The starting design is an 85-residue helical minibinder, modelled against an archaeal methylated-DNA--[protein]-cysteine S-methyltransferase.

Target: MDNLSSYTQKVLSCTRLVPVGYVTTYGAISKVVGGIARSVGRVEASNPFPLLIPCHRVVCSDLSIGGYGYGEHVKMDLLQREDRNYEESTNIKVKDRELTLFPAELVKQKQG

Starting binder: MKKLRKDKIKIIKTFLKSMKFGLDYFIDDDQLDDTKEGIILLIDFLIYDDNSVEFVANVKSAKSKKELGKVFDDILDYLKKKYKL

Predicted complex (target, then binder):
């Protein structure tokens, strides 16, 4: 029997599919796995394997960076290291649905 | 500089807590390459010293989730030493 909830496993399994150089959004994940963006965000915040399960690649729907349990500057640093100069969004297939991916370069820090 | 080190320590502590489940709980054999990529990123971000080359080589040479789990245990032991945890 699993030690993590079924919903948590679905969210983290989807998050694992986001490749280096791209990000996705909390809302995009919720369209694949169910629930709402806020529920996805709560799962990502409690990710037991940071970096291995790349919750730093999950951002807000407006492509603002969003929060990170280890600091926004760490999240931005990781995304900058991962930038591969991709120019266009794409989709990846997740079972019978699609997860939208955006180039990591498009992620922006919020201005006050 | 010291702020970034504290954030790295927080990440390492998270791994030490979650490894009670074992890395192989989250690794399927068909996801071995993806897991290796994640561990190599971890080496680059958390270690980034002369020992990185050997750890990367050991990750790349692992042929099963059992072997990769053993390599990851070595990485965590090193991180505990490096960050005095």
């Amino acid at each position: 029997m699993d030690n993590l909830s079924s919903y948590t496993q679905k969210v983290l399994s989807c998050t694992r599919l986001v490749p280096v150089g791209y990000v996705t959004t909390y809302g995009a994940i919720s369209k694949v796995v169910g629930g709402i963006a806020r529920s996805v965000g709560r799962v990502e915040a409690s990710n037991p394997f940071p970096l291995l399960i790349p919750c730093h690649r999950v951002v807000c729907s407006d492509l603002s960076i969003g929060g990170y349990g280890y600091g926004e500057h760490v999240k931005m640093d990781l995304l900058q290291r991962e930038d591969r100069n991709y120019e266009e969004s794409t989709n990846i297939k997740v079972k019978d649905r699609e997860l939208t991916l955006f180039p990591a370069e498009l992620v922006k820090q919020k201005q006050g | 500089m010291k702020k970034l080190r504290k954030d790295k320590i927080k990440i390492i502590k998270t791994f030490l807590k979650s490894m009670k489940f074992g890395l192989d709980y989250f690794i399927d054999d068909d996801q071995l390459d993806d897991t290796k990529e994640g561990i190599i990123l971890l080496i680059d971000f958390l270690i980034y010293d002369d020992n990185s080359v050997e750890f990367v080589a050991n990750v790349k040479s692992a042929k099963s989730k059992k072997e990769l789990g053993k390599v990851f245990d070595d990485i965590l032991d090193y991180l505990k030493k490096k960050y005095k945890l």

The binder lies on the target mainly through its first two helices. From helix 1, I11, T14, F15 and S18 cover target loops bearing P48, F49, P50, L52 and Y70. From helix 2, L42 meets target L51, F45 rests against the target helix carrying V74 and L78, and D44 forms a salt bridge with target R81. All structures and effects on binding described here are inferred by computation, and none has been observed experimentally.

## Candidate 1: I27V+L46A

The pair I27V+L46A ranks higher than the starting design and becomes the baseline. Neither original residue touches the target consistently; afterwards, loop residue V27 grazes target L52, while A46 in helix 2 remains out of contact. The binder shifts, bringing F15 against target Y70 and giving S18 a hydrogen bond to the target's P50 backbone, as K10 lets go of target G69 and Y70. This repositioning may explain the gain, but neither mutation can be credited alone.

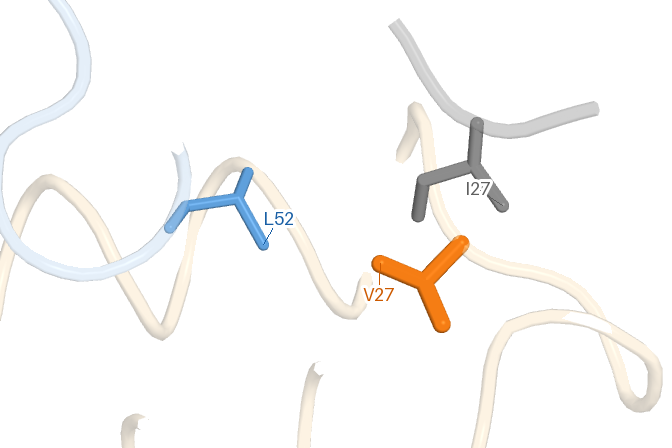
I27V beside target L52, with the old side chain in gray, the new one in orange and the target in blue. Each close-up shows one of several predicted models, with close polar atoms joined by dashes; the text counts only contacts that most of the models share.

## Candidate 2: F45W

F45W is predicted to bind much more weakly than the baseline. The phenylalanine on helix 2 lies against target V74 and L78, and with tryptophan there is no reliable placement of the binder. The larger double ring probably does not fit this patch.

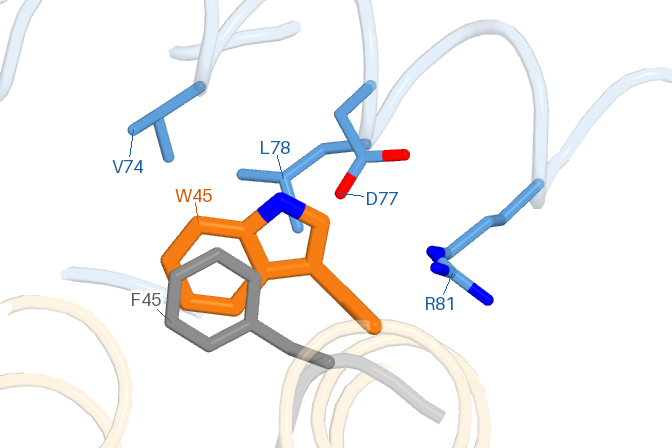
F45W overlaid on the earlier pose, with target V74, D77, L78 and R81.

## Candidate 3: S18T+L42V

Together, S18T+L42V underperform by a wide margin in silico. In helix 1, T18 stays against target F49 but hydrogen-bonds to the backbone of target P48 instead of P50. In helix 2, the shorter V42 still reaches target L51. The binder's N-terminus picks up target H73 and V74, while F15 loses target P50 and Y70 and M19 loses target L51. Those central losses plausibly outweigh the peripheral gains.

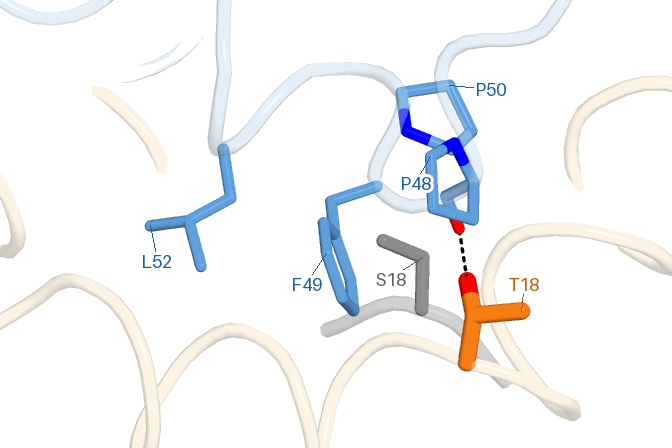
S18T among target P48, F49, P50 and L52.

## Candidate 4: K2Y

K2Y is predicted to be tolerated, ranking about level with the baseline, which is retained. Neither lysine nor tyrosine in this N-terminal loop makes lasting contact with the target, so the ring presumably has nothing to contribute.

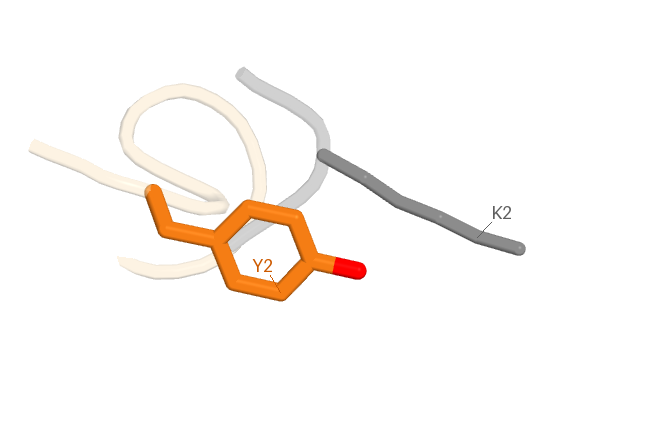
K2Y with the old binder overlaid on the new pose and no target residue near enough to draw.

## Candidate 5: T14V+D44Q

With T14V+D44Q, the design ranks far lower. In the baseline, T14 on helix 1 touches target Y70, and D44 on helix 2 has a backbone hydrogen bond with target R81. The variant cannot be docked with confidence. Removing a negative charge near that arginine is a plausible cost, though its effect cannot be separated from losing the threonine hydroxyl.

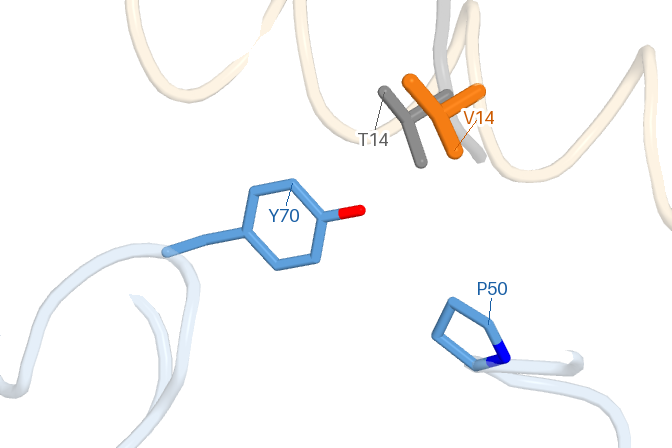
T14V beside target P50 and Y70.

## Candidate 6: F15Q

F15Q is predicted to be severely damaging. The F15 ring extends from helix 1 to target P50, L51 and Y70, and without it no convincing complex emerges. A flexible polar amide is probably a poor substitute for a broad hydrophobic face among these side chains.

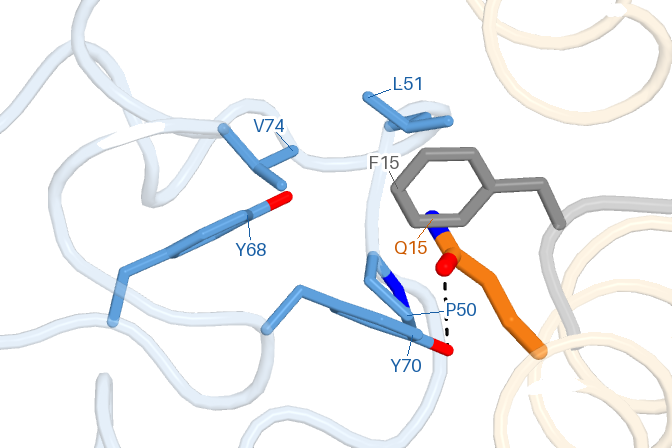
F15Q with target P50, L51, Y68, Y70 and V74.

## Candidate 7: F15Y+F26S

F15Y+F26S ranks lower than the baseline. Y15 preserves the ring's contacts with target P50, L51 and Y70 and adds a hydrogen bond to target Y68. At the end of helix 1, however, serine gives up the contacts F26 makes with target M1 and F49. Binder F21 gains target L52, and binder D34 pairs with target R16, without making up the difference. The missing F26 ring may be the cost, but the tyrosine could also contribute.

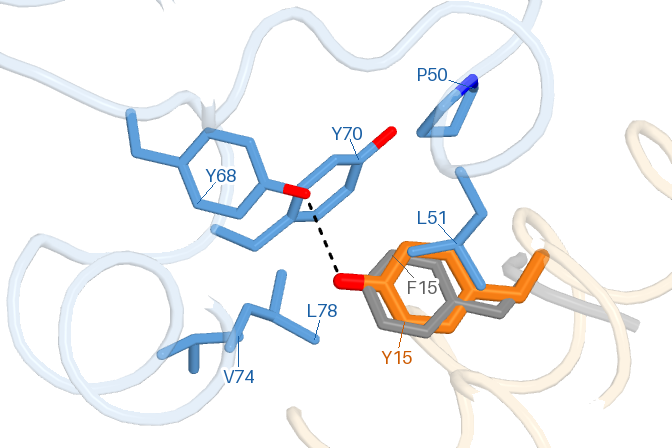
F15Y surrounded by target P50, L51, Y68, Y70, V74 and L78.

## Candidate 8: F45L+Y48K

The combination F45L+Y48K is predicted to bind far more weakly, and its position on the target is uncertain. Leucine may cover target V74 and L78 less well than the F45 ring. Binder Y48, in the following loop, only brushes target R81, but lysine there could put like charges close together. Either mutation might be responsible.

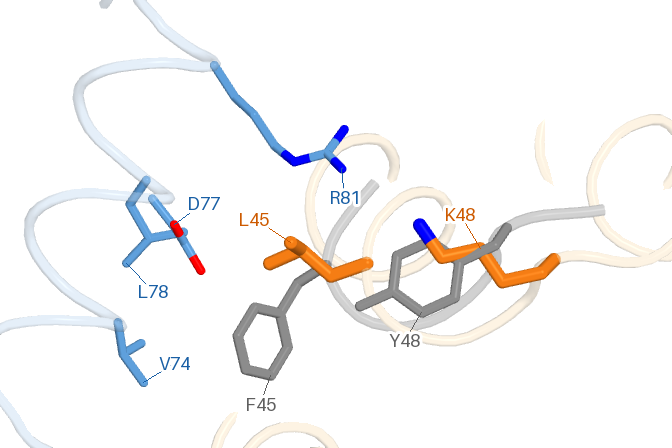
F45L+Y48K near target V74, D77, L78 and R81.

## Candidate 9: F15L+F26L

F15L+F26L heavily underperforms in silico. It removes two helix 1 rings, one against target P50, L51 and Y70 and the other against target M1 and F49, and leaves no dependable binding mode. Since leucine is also nonpolar, ring size or flatness seems to matter at one or both sites.

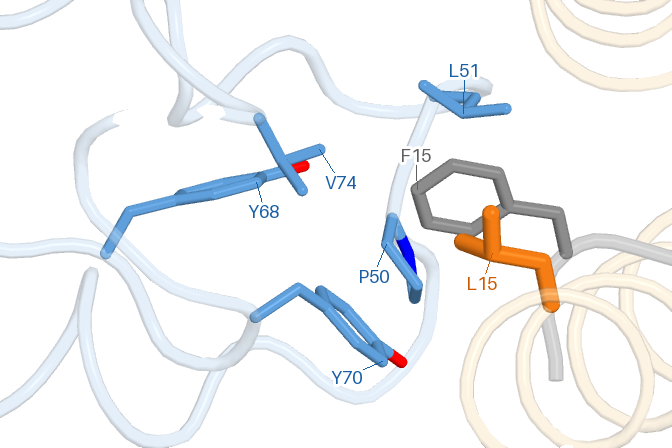
F15L facing target P50, L51, Y68, Y70 and V74.

## Candidate 10: L4Y+F45L

Introducing L4Y+F45L gives a much lower-ranking design with no well-defined placement. L4, in the N-terminal loop, has no persistent target contact in the baseline, whereas F45 engages target V74 and L78. Suspicion therefore falls on F45L, although it is not tested alone.

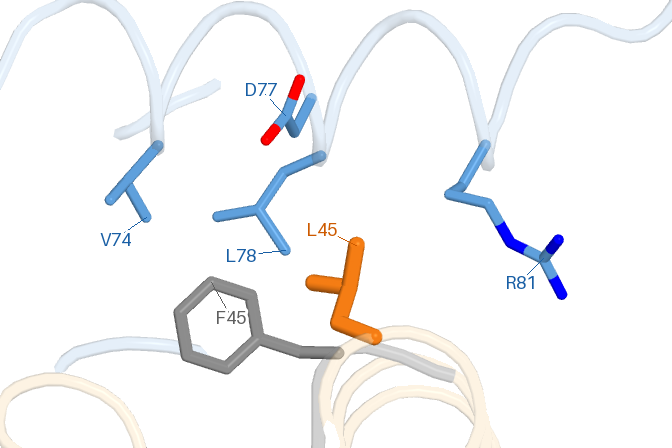
F45L opposite target V74, D77, L78 and R81.

## Candidate 11: T35R+G38M

T35R+G38M is predicted to be highly damaging. Both helix 2 positions initially just skim the target, T35 at L52 and G38 at L51. M38 now contacts both target leucines, and R35 leans on target L52 but brings its positive charge close to target R16. Elsewhere T14 gains target P50, while F15 loses target Y70 and L41 loses target L51. Repulsion, excess bulk or both could be unsettling the interface.

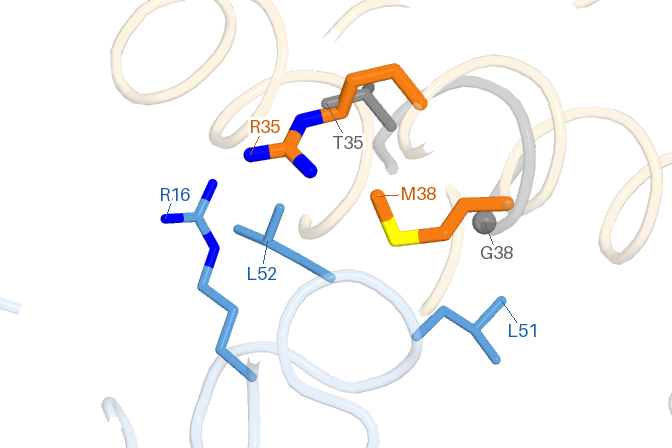
T35R+G38M with target R16, L51 and L52.

## Candidate 12: I11W

Much weaker binding is predicted for I11W. The isoleucine on helix 1 sits against target Y70, and the tryptophan variant yields no trustworthy pose. Just one turn from binder F15, there is probably too little room for an indole.

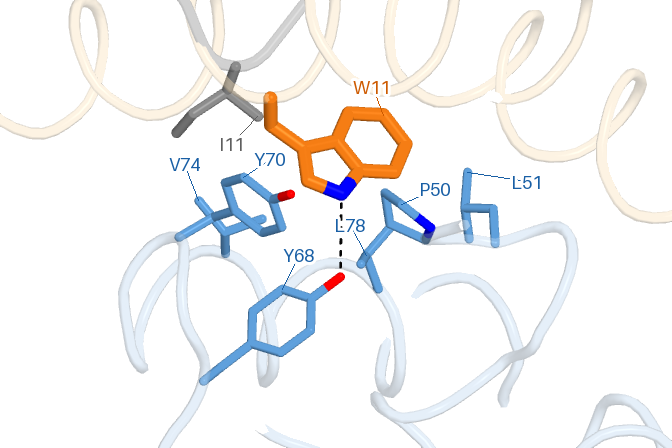
I11W amid target P50, L51, Y68, Y70, V74 and L78.

## Candidate 13: T14I

T14I ranks about the same as the baseline and is not carried forward. Isoleucine touches target Y70 as threonine does, so the hydroxyl at this helix 1 position appears dispensable. That makes D44Q the likelier problem in candidate 5, with the caveat that valine and isoleucine need not behave identically.

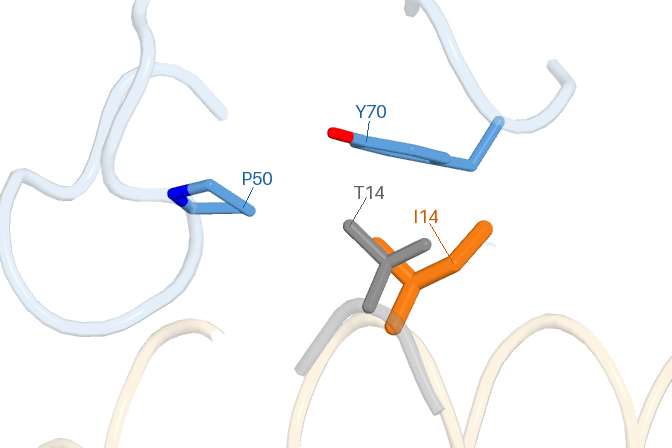
T14I next to target P50 and Y70.

## Candidate 14: T35Y+F45L

In silico, T35Y+F45L underperforms sharply, and the binder cannot be placed reliably. Tyrosine adds bulk where T35 lightly touches target L52, while leucine replaces the ring against target V74 and L78. F45L has now accompanied a large drop with three different partners, which strongly suggests that it is a shared cause.

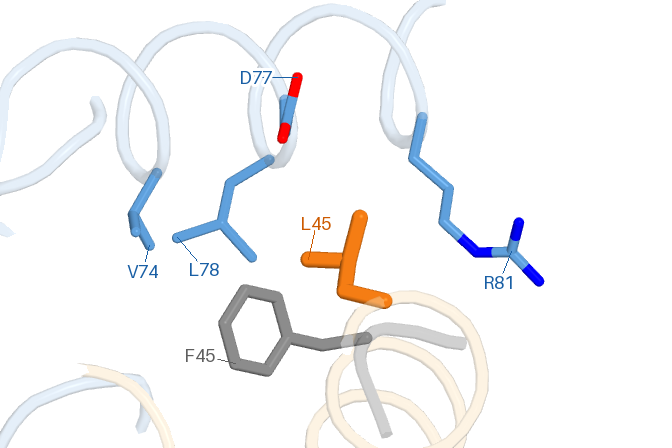
F45L alongside target V74, D77, L78 and R81.

## Candidate 15: S18Y+E37S

The S18Y+E37S variant ranks far lower. On helix 1, S18 fits against target F49 and P50 and hydrogen-bonds to the latter's backbone, whereas Y18 merely brushes target P48 and F49. On helix 2, shortening E37 leaves only a faint contact with target V20. I11 gains target P50 and L51 and T14 gains target P50, but F15, M19 and F26 lose target Y70, L51 and M1, respectively. The bulky tyrosine may be forcing helix 1 to sit differently, though E37S could share the blame.

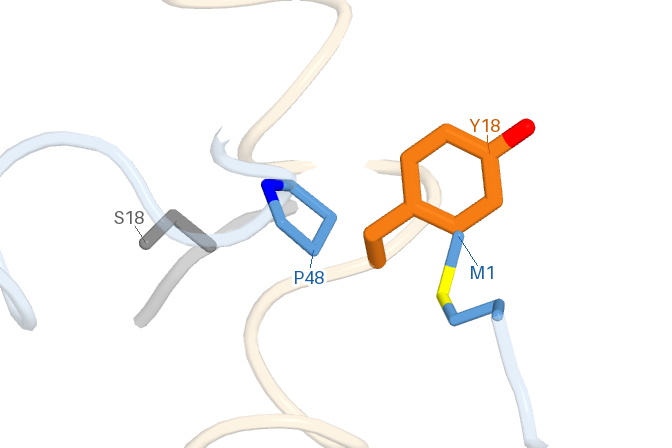
S18Y near target M1 and P48, with the old binder overlaid on the new pose.

## Candidate 16: G38A

G38A is predicted to bind much more tightly and becomes the new baseline. Where glycine scarcely reaches target L51, the alanine methyl nestles against both L51 and L52. Binder D44 also gains a salt bridge with target R81, although S18 loses target F49 and its hydrogen bond to target P50, and L41 loses target L51. The methyl probably fills a small hydrophobic gap, and alanine's greater helical preference may steady helix 2. Methionine reaches the same leucines in candidate 11, but T35R obscures its effect.

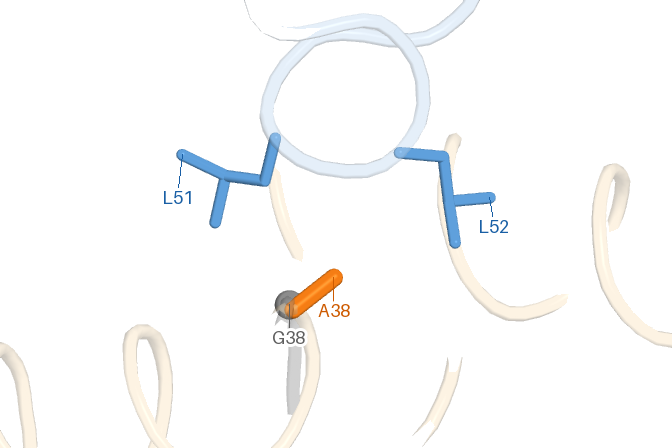
G38A against target L51 and L52.

## Candidate 17: I11T+F26E

I11T+F26E is predicted to be tolerated, with no clear gain, so the baseline stands. Both sites are in helix 1, and T11 keeps isoleucine's contact with target Y70. F26 now lies against target M1, R16, F49 and I53. Glutamate loses I53 but still touches M1 and F49, hydrogen-bonds to the M1 backbone and forms a salt bridge with R16. These polar interactions plausibly compensate for the ring; the short serine in candidate 7 makes none of them.

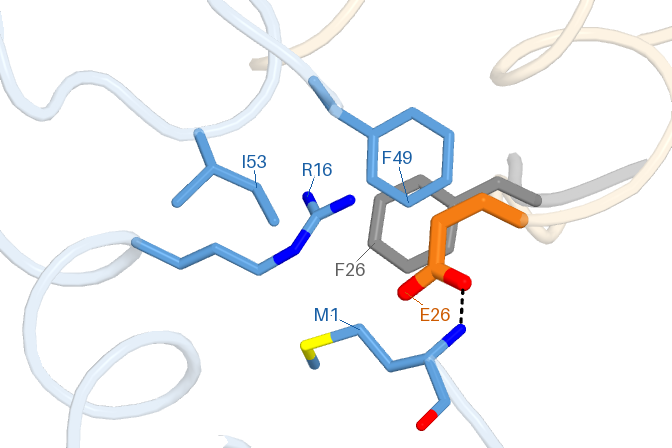
F26E with target M1, R16, F49 and I53.

## Candidate 18: R5E+F15K

For R5E+F15K, predicted binding is far weaker, with no credible arrangement of the complex. R5, in the N-terminal loop, has no stable contact to lose. F15K is the likelier cause, since it would put a charge where the ring meets target P50, L51 and Y70, and glutamine alone there is already very damaging in the predictions.

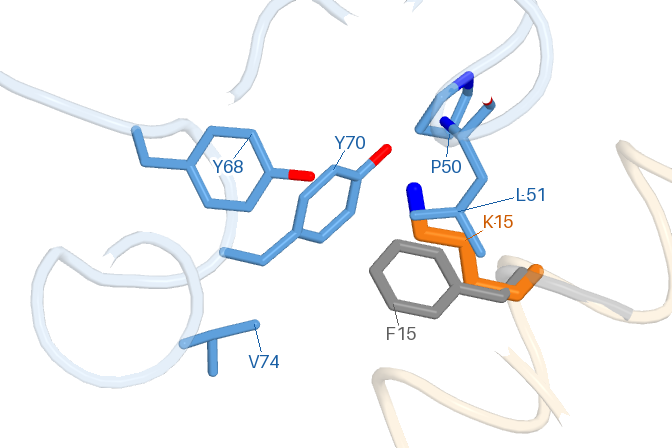
F15K overlaid on the earlier pose, with target P50, L51, Y68, Y70 and V74.

## The final design

The best design overall is candidate 16, carrying I27V+G38A+L46A. It ranks far higher than the start, and its interface is modelled with confidence.

Final binder: MKKLRKDKIKIIKTFLKSMKFGLDYFVDDDQLDDTKEAIILLIDFAIYDDNSVEFVANVKSAKSKKELGKVFDDILDYLKKKYKL

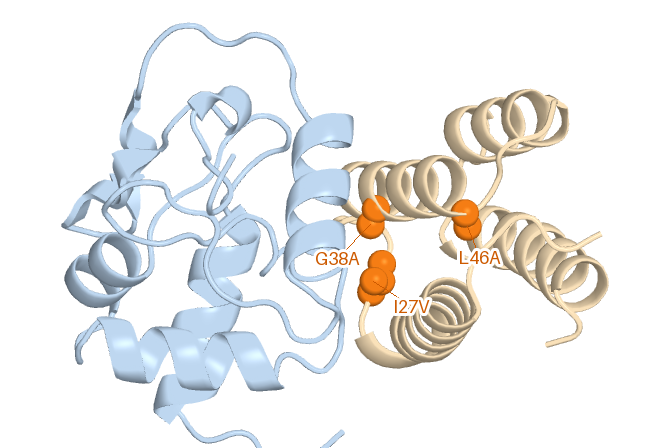
The whole final complex, with the target in pale blue, the binder in pale orange and side chains that differ from the start as orange spheres.

The predictions favor a closely fitted hydrophobic surface over target F49 to L52, extending to Y70 and the helix bearing V74 and L78. Two binder phenylalanines appear to anchor it: F15 against target P50, L51 and Y70, and F45 against target V74, D77 and L78. Alanine at binder position 38 gives the clearest single gain, joining M19, V27 and L42 around target L51 and L52.

Around that core, the predictions allow more choice. Binder positions 11 and 14 accept isoleucine or threonine beside target Y70. Position 26 accepts phenylalanine or, at least alongside I11T, a glutamate that pairs with target R16. A small serine at binder position 18 and an aspartate at 44, facing target R81, seem worth keeping, although that evidence comes from paired mutations.

The predictions disfavor tryptophan at binder positions 11 and 45 and glutamine at 15. With less certainty, they also argue against leucine at either anchor, lysine at 15, extra bulk at 18 and a positive charge at 35 next to target R16.